The target is a helix-turn-helix protein from Nonomuraea, possibly a single domain of it. Its binding site is a largely nonpolar helical surface bordered by loops and charged side chains. The binder is a nanobody, numbered sequentially along its chain. All structures and outcomes here come from a computational model, so they are plausible predictions that no experiment has checked.

Target sequence: MTDPVRDAAACVAQALGITMAELTEIASTLSASDQPARSDGENLLLALGEIVRSEPSRYDLVDAAEAAKILGVSRSRLHLLAETKPDFPQQRYPHLAGKLWRRQDIDVFNGTWDRRVGRPPKTT

Starting nanobody: QVQLQQSGGGLVQAGGSLRLSCAASGRTDGIGFMGWFRQAPGKEREFVGGIWWSLGITTYADSVRGRFTISRDDAKATVYLQMNSLKPEDTAVYYCATSPGLHFKISAEGDYIWGQGTQVTVSS

Modelled complex:
């Protein structure tokens, strides 16, 4: 009777503020694709991923362009920081289309990082 | 393909604590959701709690909320289940599970990949 993977998806949806009506609608569009058959629980988890990816601001996520804007750097500089600074925030979707970060993590990094790493401080 | 290696577990007195680990190896790119499930003798497997890897969002079944905590180590592709205030009814075989390619692609392994199971026994 119970599907523990479906139960997991329901708990995640509640934590994300996603209604089961919204989740099941998206899941039905995914199950209609030419993908191989998946369990109901797996389709719900995939639908959760699609909802978050399509509306990152709803979950307080920023893409590379917005993160660069917050930090006051170019996108090239942002990607360099992400690859070279050990305290740069972890990506939240490293293998989906585009990189996403939690806005809070970028804000914290912006308040603590030394913009002049690798150069002497300038006199002011 | 993904392989899951569980560790931890054992015998503990009621009120005690244990930490379980679940390490993913092989093709770990695209891990979306890692969940903990348990099965007591003669009962159906039930969801305990899980983490949506990319978001770092955790969720828990009501029976363990406030007592169990899930965390992750991205560098090791490892999820931890910290179990505190253990009760005799927490006695079960605990499984971790993931669906490879949860971020929108079907893996060759099919549905969920399950760990080997870890016995947790809580004596009164």
């Amino acid at each position: 009777m119970t599907d523990p993977v479906r139960d997991a998806a329901a708990c995640v949806a509640q934590a994300l503020g996603i209604t089961m009506a919204e989740l099941t609608e998206i899941a039905s569009t995914l199950s209609a694709s030419d993908q191989p058959a998946r369990s109901d629980g797996e389709n719900l988890l995939l639908a959760l991923g699609e909802i978050v990816r399509s509306e990152p601001s709803r979950y307080d996520l920023v893409d590379a362009a917005e993160a660069a804007k917050i930090l006051g750097v170019s996108r090239s500089r942002l990607h360099l920081l992400a690859e070279t600074k050990p305290d740069f925030p972890q990506q939240r979707y490293p293998h989906l289309a585009g990189k996403l970060w939690r806005r809070q993590d970028i804000d914290v990094f912006n308040g603590t990082w030394d913009r002049r790493v690798g150069r002497p401080p300038k006199t002011t | 393909q993904v392989q899951l290696q569980q560790s931890g577990g054992g015998l503990v007195q009621a009120g005690g604590s244990l930490r379980l680990s679940c390490a993913a190896s092989g093709r770990t790119d695209g891990i979306g959701f890692m969940g903990w499930f348990r099965q007591a003798p003669g009962k159906e497997r039930e969801f305990v709690g899980g983490i949506w890897w990319s978001l770092g969002i955790t969720t828990y079944a009501d029976s363990v909320r406030g007592r169990f905590t899930i965390s992750r180590d991205d560098a090791k592709a490892t999820v931890y289940l910290q179990m505190n205030s253990l009760k005799p009814e927490d006695t079960a075989v605990y499984y971790c599970a993931t669906s490879p390619g949860l971020h929108f692609k079907i893996s060759a392994e099919g549905d969920y990949i399950w760990g080997q199971g870890t016995q947790v026994t809580v004596s009164s």

Initially, the nanobody's CDR2 loop lies against target V12, L16, L48 and V52, its framework covers target P4, A8 and C11, and CDR3 reaches target V5, L45 and L46. Each variant carries replacements in the nanobody and is compared with the parent, the best design so far.

The first variant, D29N, W52L and H103S, scores level with the parent and is not kept. In CDR2, W52 covers target V12, L48 and G49, whereas the smaller leucine meets target L16 in a shifted pose. Positions 29 and 103 let go of target H95 and L96. The contacts do not explain why these losses are tolerated.

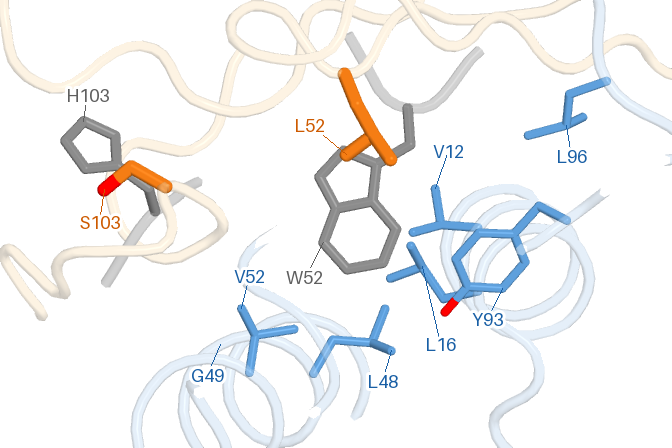
W52L and H103S near target V12, L16, L48 and L96, with old side chains gray, new ones orange and target residues blue. These views use one predicted model apiece and draw its polar contacts as dashes; the text counts only contacts that most of the models share.

Combining T59S, I106V and D111E also leaves the score about unchanged. T59 in CDR2 packs on target C11 and V12 and hydrogen-bonds to the C11 backbone; serine keeps only the C11 packing. In CDR3, V106 loses a faint contact with target R38, and E111 no longer sits beside the like-charged target E42. Reduced repulsion may offset the lost contacts.

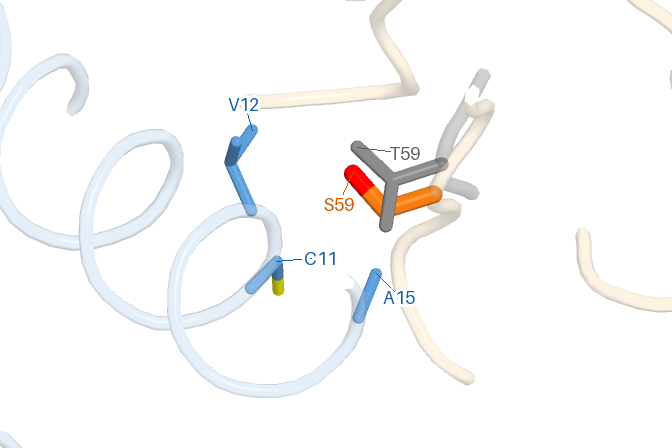
T59S beside target C11, V12 and A15.

With W52L, I106R and D111Y, the variant scores below the parent. The model finds no reliable pose, so the new contacts are unknown. Since W52L was tolerated earlier, suspicion falls on the other replacements or the combination. An arginine at 106, for example, might be repelled by target R38.

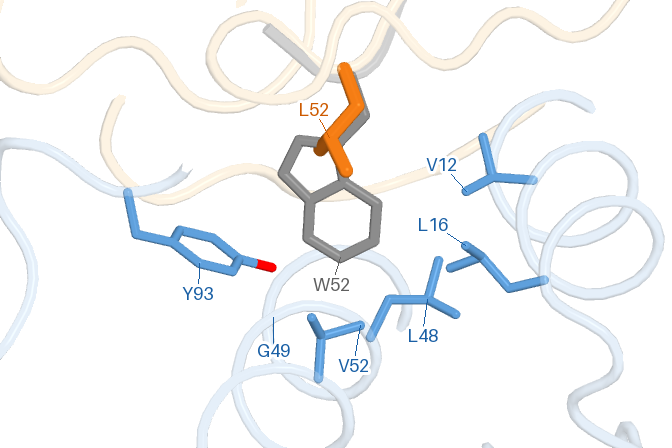
W52L laid onto the parent's pose, near target V12, L48 and G49.

D29Y, G110N and Y112D together score below the parent. Again the nanobody cannot be placed with confidence. In CDR3, Y112 packs on target V5 and L45, and G110 grazes target E42. An aspartate at 112 would bring charge to a nonpolar patch near an acid, a plausible but unproven cause.

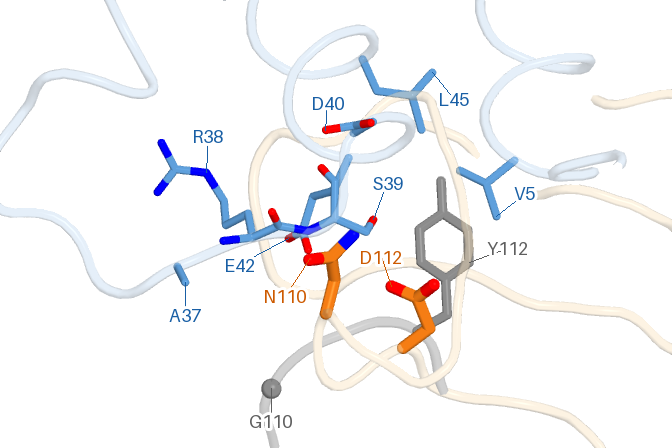
Y112D and G110N laid onto the parent's pose, near target V5, E42 and L45.

The variant with F33L, D111H and Y112V scores far above the parent and takes its place. H111 packs on target R38 and E42 and hydrogen-bonds to E42, where aspartate had set like charges together. V112 keeps contact with target V5 and adds packing and a backbone hydrogen bond to E42. In CDR1, L33 retains target L45 but gives up A8 and V12. Nanobody S99 and W114 now reach target L45 and V5, respectively. Removing a repulsion and trimming two aromatic rings probably lets CDR3 settle closer, though no single replacement can be credited.

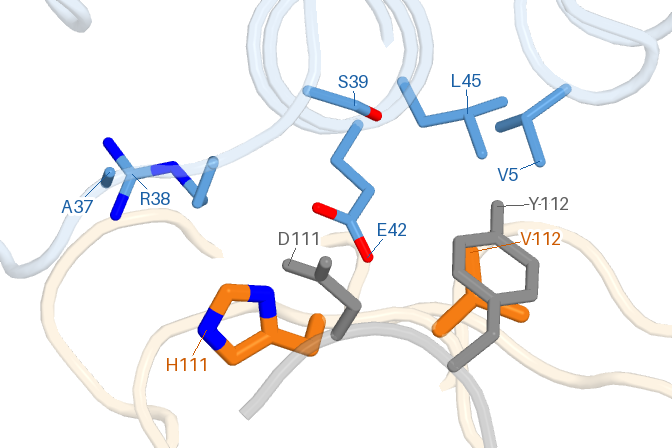
Y112V and D111H among target V5, R38, E42 and L45.

On this new parent, D29Y, I106K and E109Q score far below it. No dependable pose emerges. In the parent, D29 only brushes target P94 and I106 has no lasting contact, while E109 packs on target P36 and forms a backbone hydrogen bond with R38. Making CDR3 more positive near that arginine may be unfavorable.

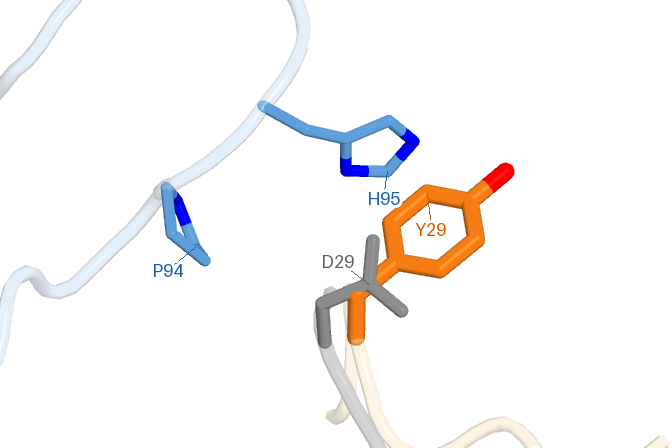
D29Y laid onto the parent's pose, beside target P94 and H95.

D29G, L33F and G110N likewise give a score far below the parent's. The binding pose is unresolved. Phenylalanine at 33 was accommodated in the starting design, but might now crowd target L45. Asparagine at 110 may also lack room, since the glycine lies close to target R38, E42 and L46.

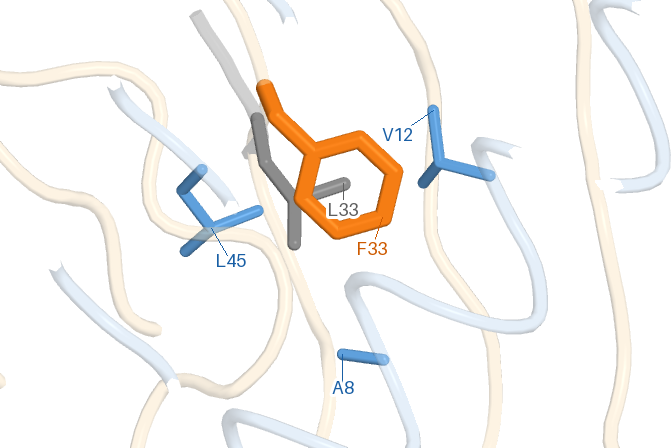
L33F laid onto the parent's pose, near target A8, V12 and L45.

Next, L33I, S54D and G56Y score below the parent. Y56 in CDR2 gains a hydrogen bond to target D63 and packs on target L100. However, the pose shifts: I33 leaves target L45, D54 loses the serine's packing on target R92 and Y93, and nanobody T59 loses its hydrogen bond. New contacts at the edge apparently fail to compensate for those lost elsewhere.

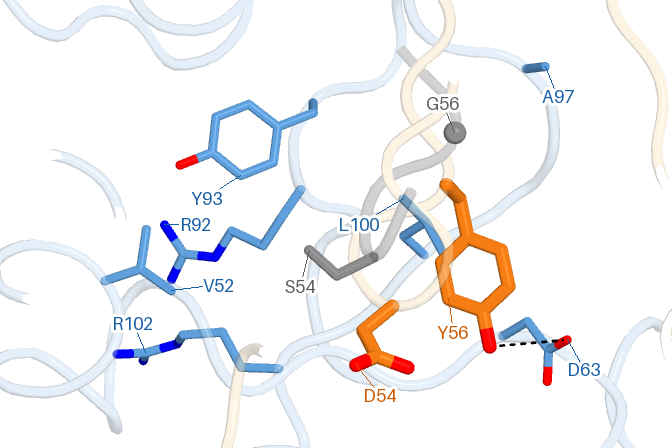
G56Y and S54D near target D63, R92, Y93 and L100.

S54G, F104N and E109L score on a par with the parent, which stays. G54 trades side-chain packing for a backbone hydrogen bond to target R92, and N104 gives up a marginal contact with target R53. L109 preserves both the packing on target P36 and the backbone bond to R38, suggesting that these contacts do not require glutamate.

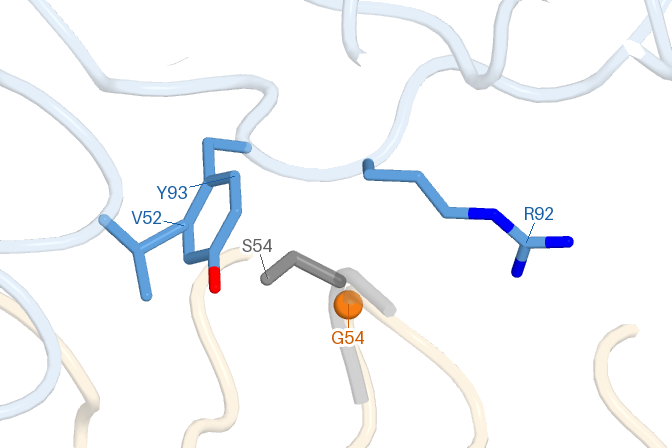
S54G beside target V52, R92 and Y93.

A variant bearing D29H, G30K and L55I falls far below the parent in score. It has no trustworthy pose. The parent's L55 in CDR2 nestles among target L16, V52, Y59 and L61, and isoleucine, which branches nearer the backbone, may fit poorly there. The CDR1 replacements affect residues with little target contact, but could alter the loop's shape.

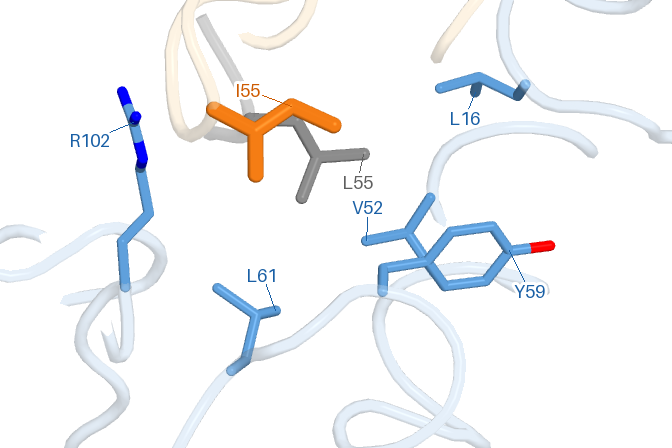
L55I laid onto the parent's pose, among target L16, V52, Y59 and L61.

D29A, L55F and F104E score below the parent. F55 keeps target V52 and L61 but loses L16 and Y59, while A29 and E104 make no stable contact. The nanobody shifts, bringing its L102 onto target L45 and L46 but breaking the hydrogen bonds from its T59 and H111. The ring may be too bulky for the leucine's place.

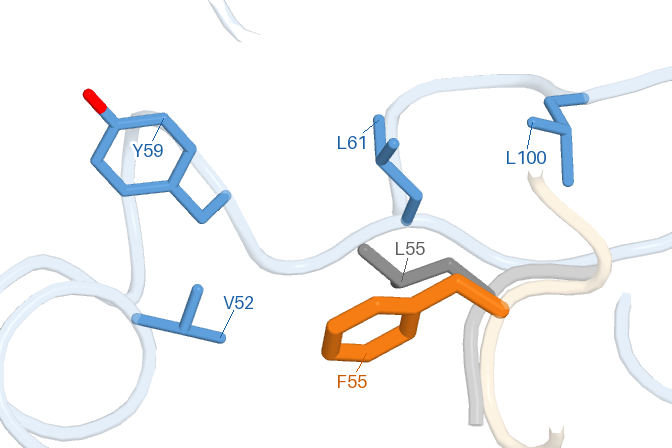
L55F near target V52, Y59 and L61, with the parent laid onto the new pose.

With L55R, S99G and E109P, the score drops far below the parent's. The model cannot settle on a pose. Arginine would put a charge in the largely nonpolar surroundings of position 55. In CDR3, glycine removes the side chain that meets target L45, and proline could distort the backbone beside target R38. Any of these could contribute.

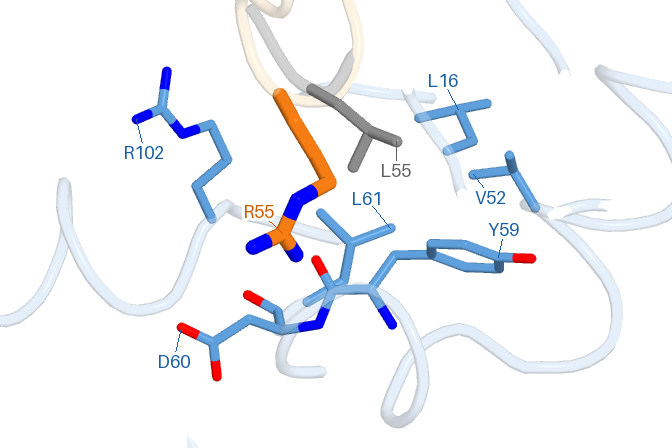
L55R laid onto the parent's pose, near target L16, V52, Y59 and L61.

I31D, S107I and A108G score above the parent, and this variant becomes the new parent. None of the old residues had a persistent target contact. Now G108 makes a backbone hydrogen bond to target R38, while D31 and I107 lightly touch target V52 and R53, respectively. Nanobody P100 also comes to rest on target E42 and L45. Glycine's flexibility may help CDR3 seat itself, although its effect is not isolated.

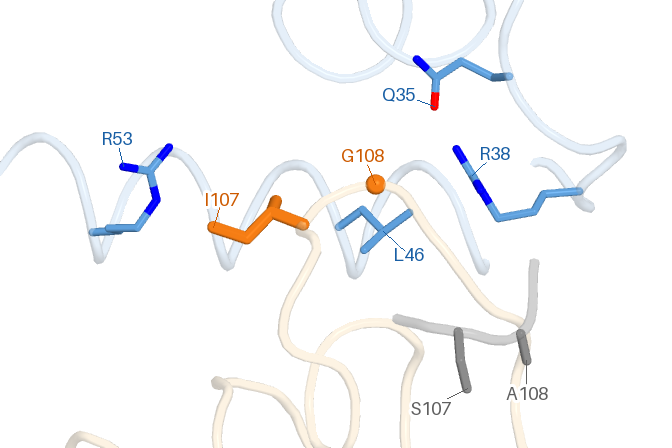
A108G and S107I near target R38, L46 and R53, with the earlier parent laid onto the new pose.

The combination D31W, S54I and I107L scores below this parent. I54 packs on target R92 and Y93, where serine had only skimmed target V52, but W31 and L107 find no steady partner. The pose moves, and despite gains elsewhere, nanobody P100 lifts off target E42 and L45. The added bulk seems to rearrange the interface without improving it.

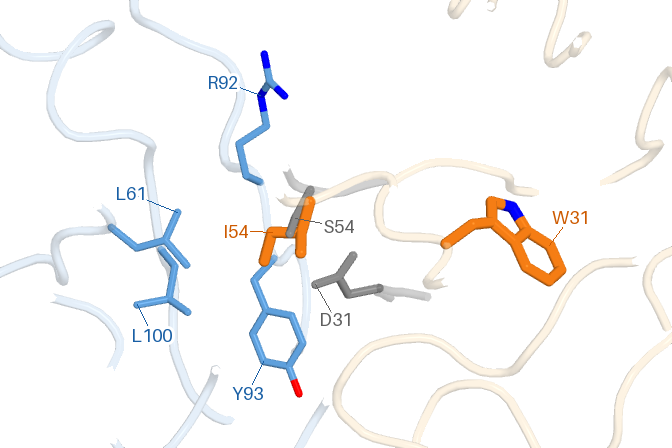
S54I and D31W with target L61, R92 and Y93, the parent laid onto the new pose.

S99T, G101S and I107S score about the same as the parent and are not carried forward. Within CDR3, T99 still packs on target L45, S101 still grazes target L46, and S107 loses a slight contact with target R53. Nanobody P100 again loses its packing as the pose shifts, so that loss alone is unlikely to explain the previous decline.

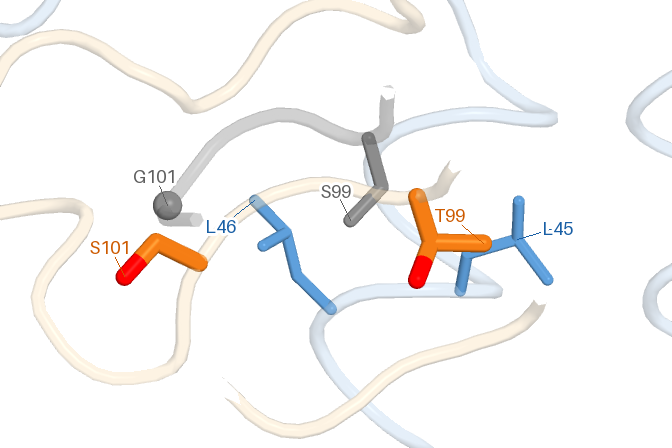
S99T and G101S beside target L45 and L46.

The best design overall carries I31D, F33L, S107I, A108G, D111H and Y112V. It scores far above the starting nanobody, and its predicted interface is moderately confident.

Final nanobody: QVQLQQSGGGLVQAGGSLRLSCAASGRTDGDGLMGWFRQAPGKEREFVGGIWWSLGITTYADSVRGRFTISRDDAKATVYLQMNSLKPEDTAVYYCATSPGLHFKIIGEGHVIWGQGTQVTVSS

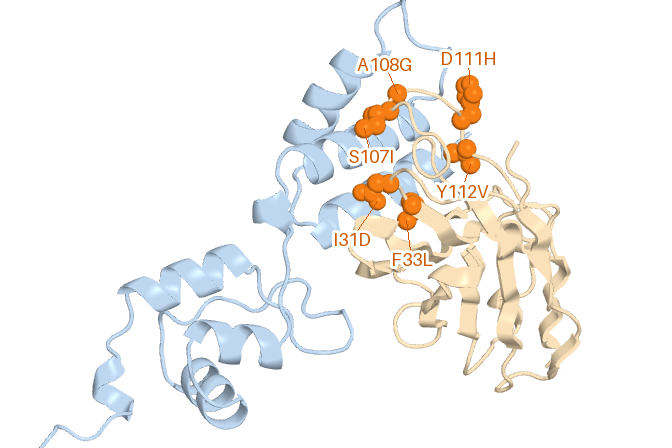
The final complex, with the target pale blue, the nanobody pale orange and side chains that differ from the start as orange spheres.

For this target, the predictions favor nonpolar side chains over the helices and hydrogen bonds around them. Nanobody F37, F47 and W114 cover the patch formed by target P4, V5, A8 and C11, while L33 and W52 meet target V12, L45 and L48. Leucine is preferred at 55, against target V52 and Y59. Nanobody E44 and T59 supply hydrogen bonds to target T2 and C11. Near target R38 and E42, the favored CDR3 has a flexible glycine at 108, a hydrogen-bonding histidine at 111 and a compact valine at 112.

The predictions argue against acids at 111 or 112, positive charge at 106, asparagine at 110, and isoleucine, phenylalanine or arginine at 55. Because every replacement was tested alongside others, these preferences remain inferences from combinations.